# Reading an antibody interface on a Bacillales thioesterase

The surface this antibody Fv covers on the Bacillales thioesterase spans several strands, the loops beside them and part of a helix. Structures and outcomes alike are computed, and none has been measured in an experiment.

Target sequence: MFTKQINVRFSECDGLGHVNNTTYYVYMEEARVDLFSLFIPTLDLNEWNLIVASTRCDYLRQVTFAETITVYTWLSRIGSSSMMIEHALQNADGLWVARGQAVMISYDYKDQQATPITADVREILSKHMSAPDGVPDIR

Starting design: VH: EVQLVQSGAEVKKPGSSVKVSCKASGYSFDFSYMHWVRQAPGQGLEWIGEIIPVVGLTNYNQKFKDRATLTVDKSTSTAYMELSSLRSEDTAVYYCAREGGGTSREGAFVIWGQGTLVTVSS VL: DIQMTQSPSSVSASVGDRVTITCKASQGISNYYAWYQQKPGKSPKLLIYAANNLQSGVPSRFSDSGSGTDFTLTISSLQPEDFATYFCQQLKNPTLTFGGGTKVEIK

Predicted starting complex, target first:
């Protein structure tokens, strides 16, 4: 699994002082960058071969300015051309604040079609399929 | 709670098609891979293919790719498997099955439908 | 494609016996495999996934061992409800494949 720490910024909170629901998707996207680098080591947009086709997020607890959030990211499935990516967000007190999923597709933008995940990439991805302990179920 | 309920048994003639339905309830249909597996009488299990409903992307066993079509209707949480150009050796029980969610069963099939007997005879 | 060769094809056993079922993959599959139980006229039921992870509700008399290419399902003390057919499955290759099955019958 991958981990990413995020410090909640003032501009990420709404008028009620809590992280805006849409901002959780930005945190999850930031947490996927290490996963992207397995497909595109340089992160060069000219070499980009991935689509994030759909995402979802369940909000469990409110988060406020100046909190530190840890985003855990792992794979629950590696398909032929698709991947199910899991996210779990934890506050500094060890409480789960959000749970998310993303479907990512290995993709050829020139030919506009899904492409097989190569055996080499699949082997590396297979090392990131363990979830953190106590992860909340997604509904 | 979590259920996969399949359509009823069918009797088909060689050369025709069959479309089996699998209605899901009690879980996130869109973000769970759905699989189709068949079992001929007295035989083992044979994987037909998979679909990820949220985007409709499929992956087929090479044996079936020219005859099998997997689809979903997200509005009714229903998956479909269509098999064309039926032969007598396609006589089998057809199952839908769902992967485990969230904490990874590493693709294992946690929930299975009750099965649909398809009989192909002249 | 990865072939799964399962043995024996059947075993006759008595209640209380230790039963061992073997599955061999044609290539290394690490821990990417599962075991299923199927009773006559019923759908398969997941028993074990990814090296000794028992599915919820599965009795502790079921266990597995092995890695790489060779895997063994063990029933430590066979019970009347365990007379069934057992299948292994590999989950590493995108084309999923099952073993041929092992029928456990009353002796």
């Amino acid at each position: 699994m991958f981990t990413k720490q995020i410090n909640v910024r003032f501009s990420e909170c709404d008028g009620l002082g809590h992280v805006n629901n849409t901002t959780y998707y930005v945190y999850m996207e930031e947490a996927r960058v290490d996963l992207f680098s397995l497909f595109i080591p340089t992160l060069d947009l000219n070499e980009w071969n991935l689509i994030v086709a759909s995402t979802r997020c369940d909000y469990l607890r409110q988060v406020t300015f100046a909190e530190t959030i840890t985003v855990y990211t792992w794979l629950s499935r590696i398909g032929s051309s698709s991947m199910m990516i899991e996210h779990a967000l934890q506050n500094a007190d060890g409480l789960w604040v959000a749970r998310g999923q993303a479907v990512m597709i290995s993709y050829d933008y020139k030919d506009q079609q899904a492409t097989p995940i190569t055996a080499d990439v699949r082997e590396i991805l297979s090392k990131h399929m363990s979830a953190p302990d106590g992860v909340p179920d997604i509904r | 709670e979590v259920q996969l309920v399949q359509s009823g048994a069918e009797v088909k003639k060689p050369g025709s098609s069959v479309k089996v339905s699998c209605k899901a309830s009690g879980y996130s249909f869109d973000f769970s891979y759905m699989h189709w597996v068949r079992q001929a009488p007295g035989q083992g299990l044979e994987w037909i293919g998979e679909i990820i409903p949220v985007v409709g992307l499929t992956n087929y066993n090479q044996k079936f790719k020219d005859r099998a079509t997997l689809t979903v209707d997200k509005s009714t949480s229903t998956a479909y498997m269509e098999l064309s150009s039926l032969r007598s050796e396609d006589t089998a029980v057809y199952y839908c099955a769902r992967e485990g969610g969230g904490t990874s069963r590493e693709g294992a099939f946690v929930i299975w439908g009750q099965g649909t007997l398809v009989t192909v005879s002249s | 494609d990865i072939q799964m060769t399962q043995s024996p094809s059947s075993v006759s056993a008595s209640v209380g016996d230790r039963v061992t079922i073997t599955c061999k993959a044609s290539q290394g599959i690490s821990n990417y495999y599962a075991w299923y139980q199927q009773k006559p006229g019923k759908s398969p039921k997941l028993l074990i996934y990814a090296a000794n992870n028992l599915q919820s509700g599965v009795p502790s008399r079921f266990s597995d061992s092995g890695s790489g290419t060779d895997f063994t399902l063990t029933i430590s003390s066979l019970q009347p409800e365990d007379f069934a057919t057992y299948f292994c499955q590999q989950l590493k290759n995108p084309t999923l494949t099952f073993g041929g099955g092992t029928k456990v019958e009353i002796k």

Numbering runs sequentially along each chain, without an antibody scheme. Binder residues are marked VH or VL, and unmarked residues belong to the target. Each trial edits the best design so far, called the baseline.

## The strand face and its borders

Trial 1 is VH F31V + VH T103Y + VH S104T. VH F31 lies across S54, T55, R56, M84, Q101 and V103, while VH T103 rests on V135 and VH S104 grazes S76. The variant's predicted hold is far looser than the baseline's. No reliable pose emerges, so the loss of the broad ring is only a plausible cause.

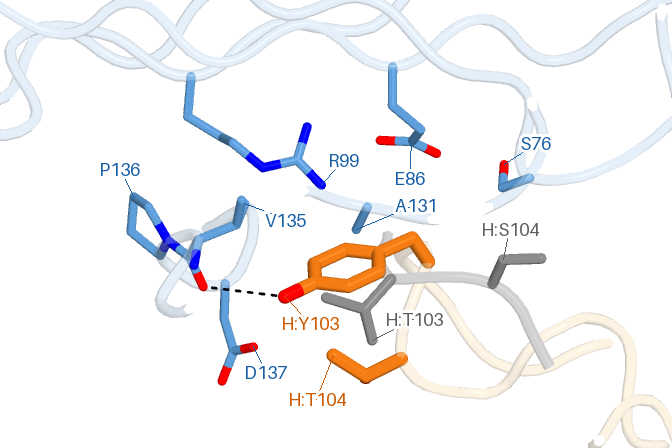
VH T103Y + VH S104T near S76, R99 and V135, with old side chains gray, new ones orange and target residues blue. Each close-up shows one of several predicted models, with close polar atoms joined by dashes; the discussion ignores those that don't recur across predictions.

Trial 2 is VH F31W + VH N59S + VL S30N + VL K92Y. VH F31 covers the strands, VH N59 meets S80, VL S30 has no steady partner, and VL K92 forms a salt bridge with E123. Predicted affinity is higher, and this becomes the baseline. VH W31 keeps the old contacts and adds A102, while VH S59 only brushes S80. VL N30 hydrogen-bonds to E123 and S126, and VL Y92 bonds to E123 and leans on S126. Fuller coverage of both strands and helix may contribute.

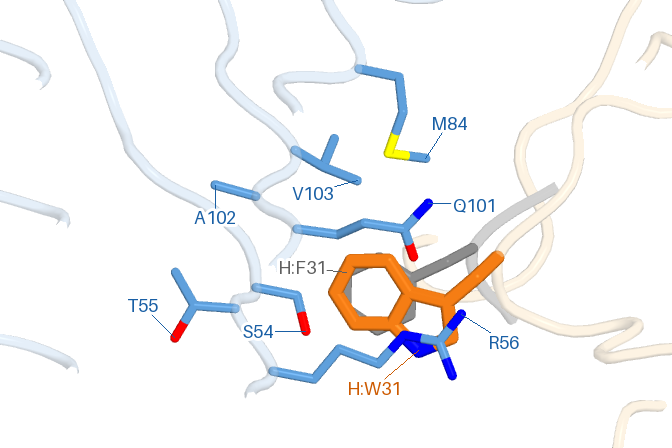
VH F31W with S54, R56, M84, Q101, A102 and V103.

Trial 3 is VH G102S + VH V110A + VL N93D + VL P94S. The VH G102 backbone bonds to W74, VL P94 sits against S80 and R122, and the other two lack steady contacts. The set is predicted to be about binding-neutral, so the baseline stays. VH S102 loses W74, VL S94 retains only S80, and VL D93 skims R77 and R122. The lost contacts seem dispensable or compensated.

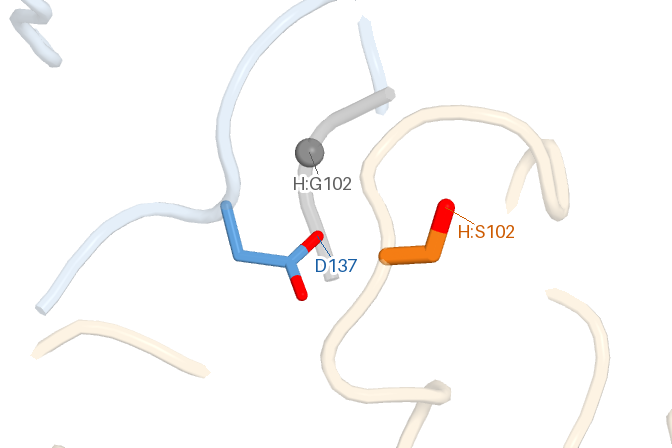
VH G102S near D137, with the old binder laid onto the new pose.

Trial 4 is VH W31E + VH E50D + VH E106Y. The old residues respectively cover the strands, pair with R77 and rest on M129. With these edits, the complex is expected to form far less readily. VH D50 keeps the salt bridge and VH Y106 keeps M129 while bonding to S130, but VH E31 offers only a hydrogen bond to S54. Trading an aromatic surface for a charge over M84 and V103 is the likeliest cost.

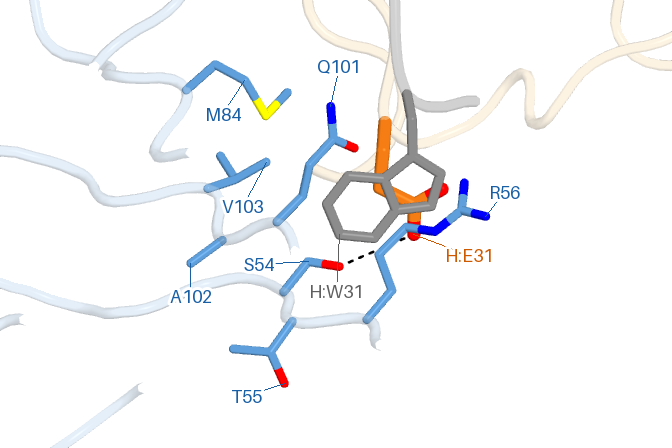
VH W31E with S54, R56, M84 and V103.

Trial 5 is VH W31F + VH Y33F + VL Y92K + VL P94E. VH W31 spans the strands, and VH Y33 lies on R77 and M84 while bonding to S82. VL Y92 meets E123 and S126, and VL P94 meets S80 and R122. The computed consequence for complex formation is a large loss. Without a dependable pose, contacts cannot explain it. Two edits restore starting residues, while the others remove a hydroxyl and add a charge.

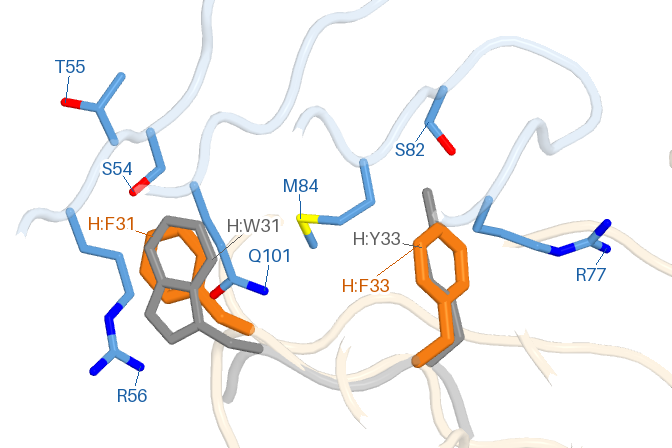
VH W31F + VH Y33F with R56, R77, S82 and M84.

## The target's tail and the M129 loop

Trial 6 is VH L57I + VH G102H + VL L91D. VH L57 contacts S82 and I105, VH G102 bonds to W74, and VL L91 grazes R77. The modelled hold is about as firm as that of the baseline, which stays. VH H102 adds bonds to E86 and Q101 and touches I138, but VH I57 loses S82 and VH E106 leaves M129. These changes may cancel.

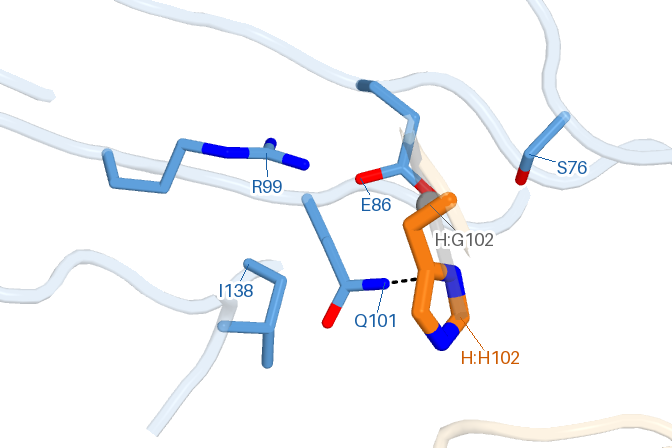
VH G102H among E86, R99, Q101 and I138.

Trial 7 is VH S28K + VH E99Q + VL L96Y. VH S28 bonds to R56, VH E99 forms a salt bridge with R77, and VL L96 brushes that same arginine. Predicted affinity falls below the baseline's. VH K28 reaches R139 but brings positive charge close to R56. VH Q99 and VL Y96 both hydrogen-bond to R77, yet the salt bridge from VH 99 is gone. Poorer charge matching probably outweighs the added bonds.

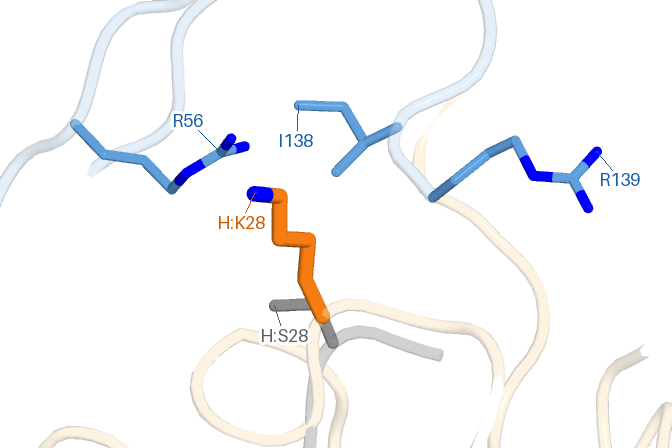
VH S28K beside R56, I138 and R139.

Trial 8 is VH G102S + VH E106G + VL P94D. The old residues touch W74, M129, and S80 with R122, respectively. The combination is computed to be roughly binding-neutral and is not kept. VH S102 adds a bond to R99 and VL D94 one to S80, perhaps offsetting the contacts given up at M129 and R122.

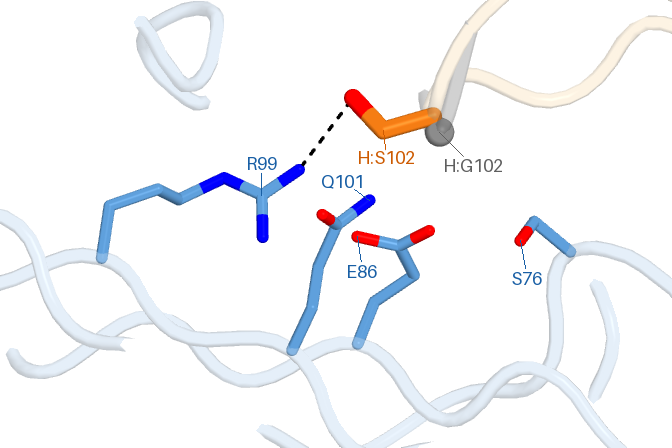
VH G102S with S76, E86, R99 and Q101.

Trial 9 is VH S59N + VH G102S + VL Y32L. VH S59 skims S80, VH G102 bonds to W74, and VL Y32 rests on M129 and bonds to the S126 backbone. The complex is expected to form more readily, and this becomes the baseline. VH S102 now bonds to R99, D137 and the I138 backbone, VL L32 fits against S126 and M129, and VH E106 gains a bond to S130. Because VH G102S also appeared in two neutral trials, any benefit from it seems to depend on the accompanying edits.

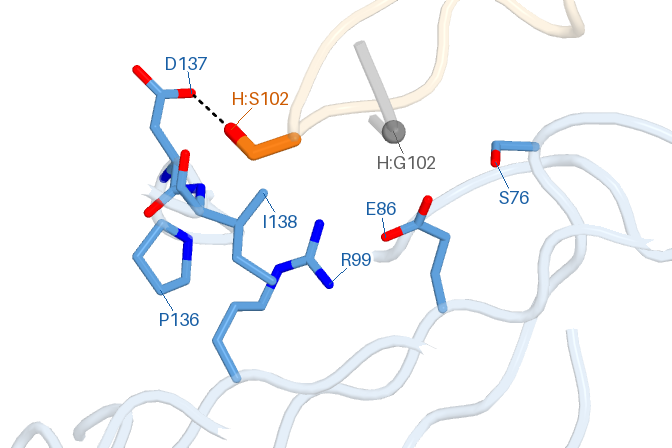
VH G102S with R99, P136, D137 and I138.

Trial 10 is VH N59H + VH T103D + VL L32S. VH N59 lightly touches S80, VH T103 grazes R99, V135 and D137, and VL L32 covers S126 and M129. The predicted consequence is a loss for complex formation. VH H59 settles on S80, but the other two lose contact, and VH S102 sits less closely against the tail. Serine is probably too short to replace leucine, and VH D103 may repel D137.

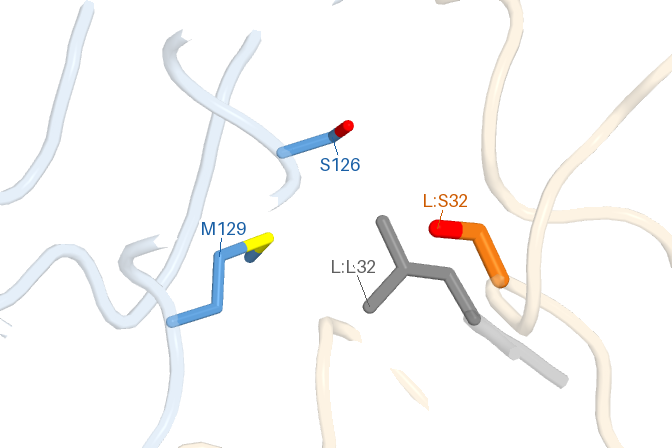
VL L32S beside S126 and M129.

## Around M84 and R77

Trial 11 is VH W31G + VH Y33F + VH A108K. Both aromatics contact M84, VH Y33 also meets R77 and S82, and VH A108 has no steady partner. Judged against the baseline, the modelled hold is looser. VH G31 makes only a backbone bond to Q101, VH F33 loses the S82 bond, and VH K108 finds no partner. The uncovered strands and the missing hydroxyl could both matter.

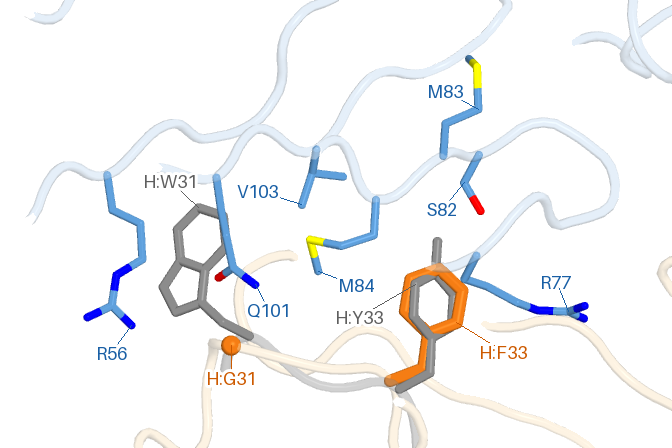
VH W31G + VH Y33F with R77, S82, M84 and Q101.

Trial 12 is VH W31T + VH H35D + VH V54S + VH S102H. VH W31 covers the strands, VH H35 brushes R77, VH V54 skims S54 and V103, and VH S102 engages R99, D137 and I138. Predicted affinity is lower. VH T31 reaches R56, Q101 and I138, VH S54 bonds to the target's S54, and VH H102 bonds to W74, R99 and D137. These contacts apparently cannot replace the tryptophan's broad packing, though VH S28 also loses its R56 bond.

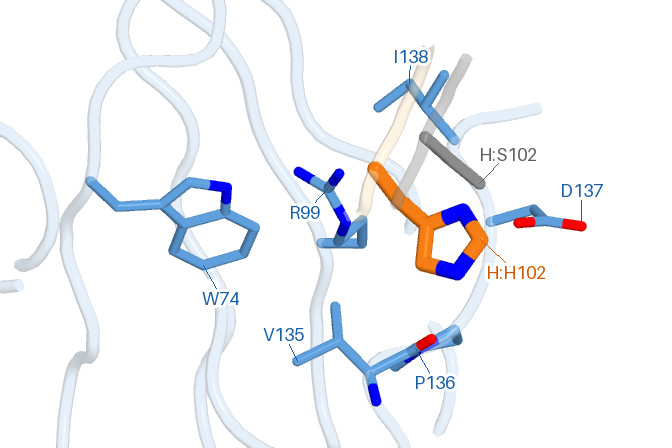
VH S102H with W74, R99, D137 and I138.

Trial 13 is VH E106G + VL N93D + VL P94S. VH E106 contacts M129 and S130, VL N93 has no steady partner, and VL P94 touches R77, S80 and R122. The set is a predicted gain for binding and becomes the baseline. VH G106 makes only faint contact, but VL D93 and VL S94 both bond to R77 through their backbones, and the VL Y92 backbone gains R122. Removing proline may let the loop settle. All three edits appeared earlier in neutral combinations, so context probably matters.

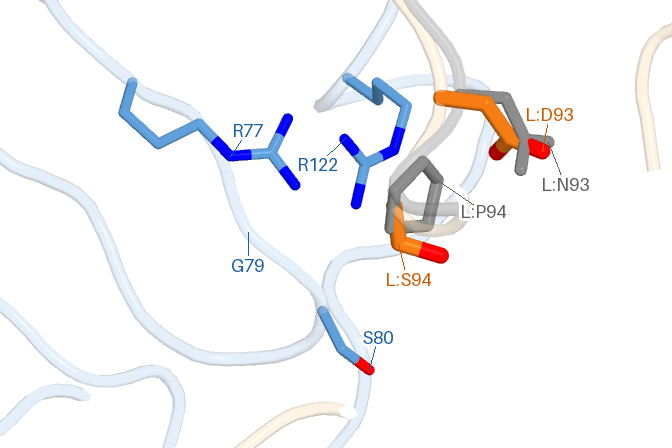
VL N93D + VL P94S with R77, G79, S80 and R122.

Trial 14 is VH Y33W + VH S104L + VL N30K + VL S94W. VH Y33 engages R77, S82 and M84, and VH S104 grazes W74, M129 and A131. VL N30 meets E123, S126 and K127, and VL S94 meets R77 and S80. The complex is expected to form far less readily. No trustworthy pose results, so crowding near R77 and repulsion from K127 remain guesses.

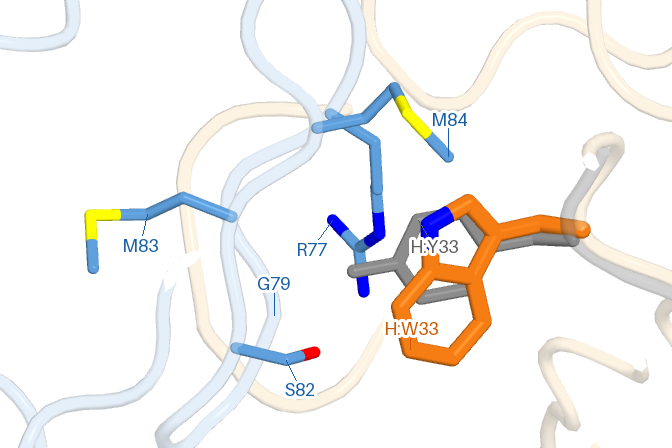
VH Y33W near R77, S82 and M84, with the variant laid onto the earlier design's pose.

## The whole interface

The best design comes from trial 13, with a confidently modelled interface and far better predicted binding than the start. It carries VH F31W + VH G102S + VH E106G + VL S30N + VL Y32L + VL K92Y + VL N93D + VL P94S.

Final design: VH: EVQLVQSGAEVKKPGSSVKVSCKASGYSFDWSYMHWVRQAPGQGLEWIGEIIPVVGLTNYNQKFKDRATLTVDKSTSTAYMELSSLRSEDTAVYYCAREGGSTSRGGAFVIWGQGTLVTVSS VL: DIQMTQSPSSVSASVGDRVTITCKASQGINNLYAWYQQKPGKSPKLLIYAANNLQSGVPSRFSDSGSGTDFTLTISSLQPEDFATYFCQQLYDSTLTFGGGTKVEIK

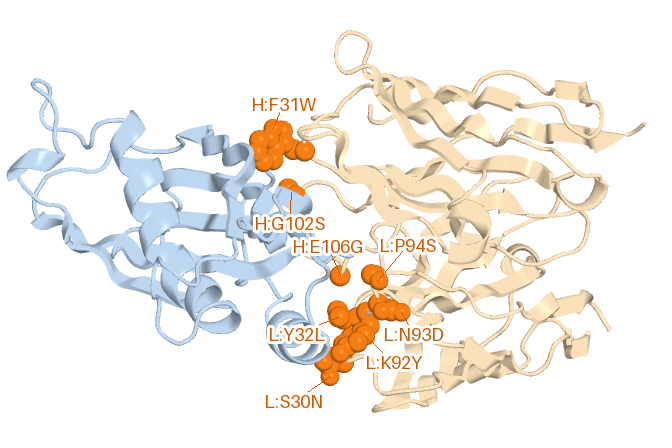
The final complex, with the target pale blue, the binder pale orange and side chains that differ from the start as orange spheres.

No edit was tested alone, so each preference is an inference. The predictions favor a large aromatic, especially tryptophan, at VH 31 over M84 and V103, with VH Y33 bonding to S82. They favor acidic VH E50 and VH E99 around R77, supported by the backbone of VL 93 and VL 94. Along the helix and M129, they favor polar VL N30, aromatic VL Y92 and hydrophobic VL L32, while small, polar VH S102 suits D137. They disfavor small or charged residues at VH 31, replacing VH Y33, shrinking VL 32 to serine, neutralizing VH E99, and placing lysine beside R56 or K127.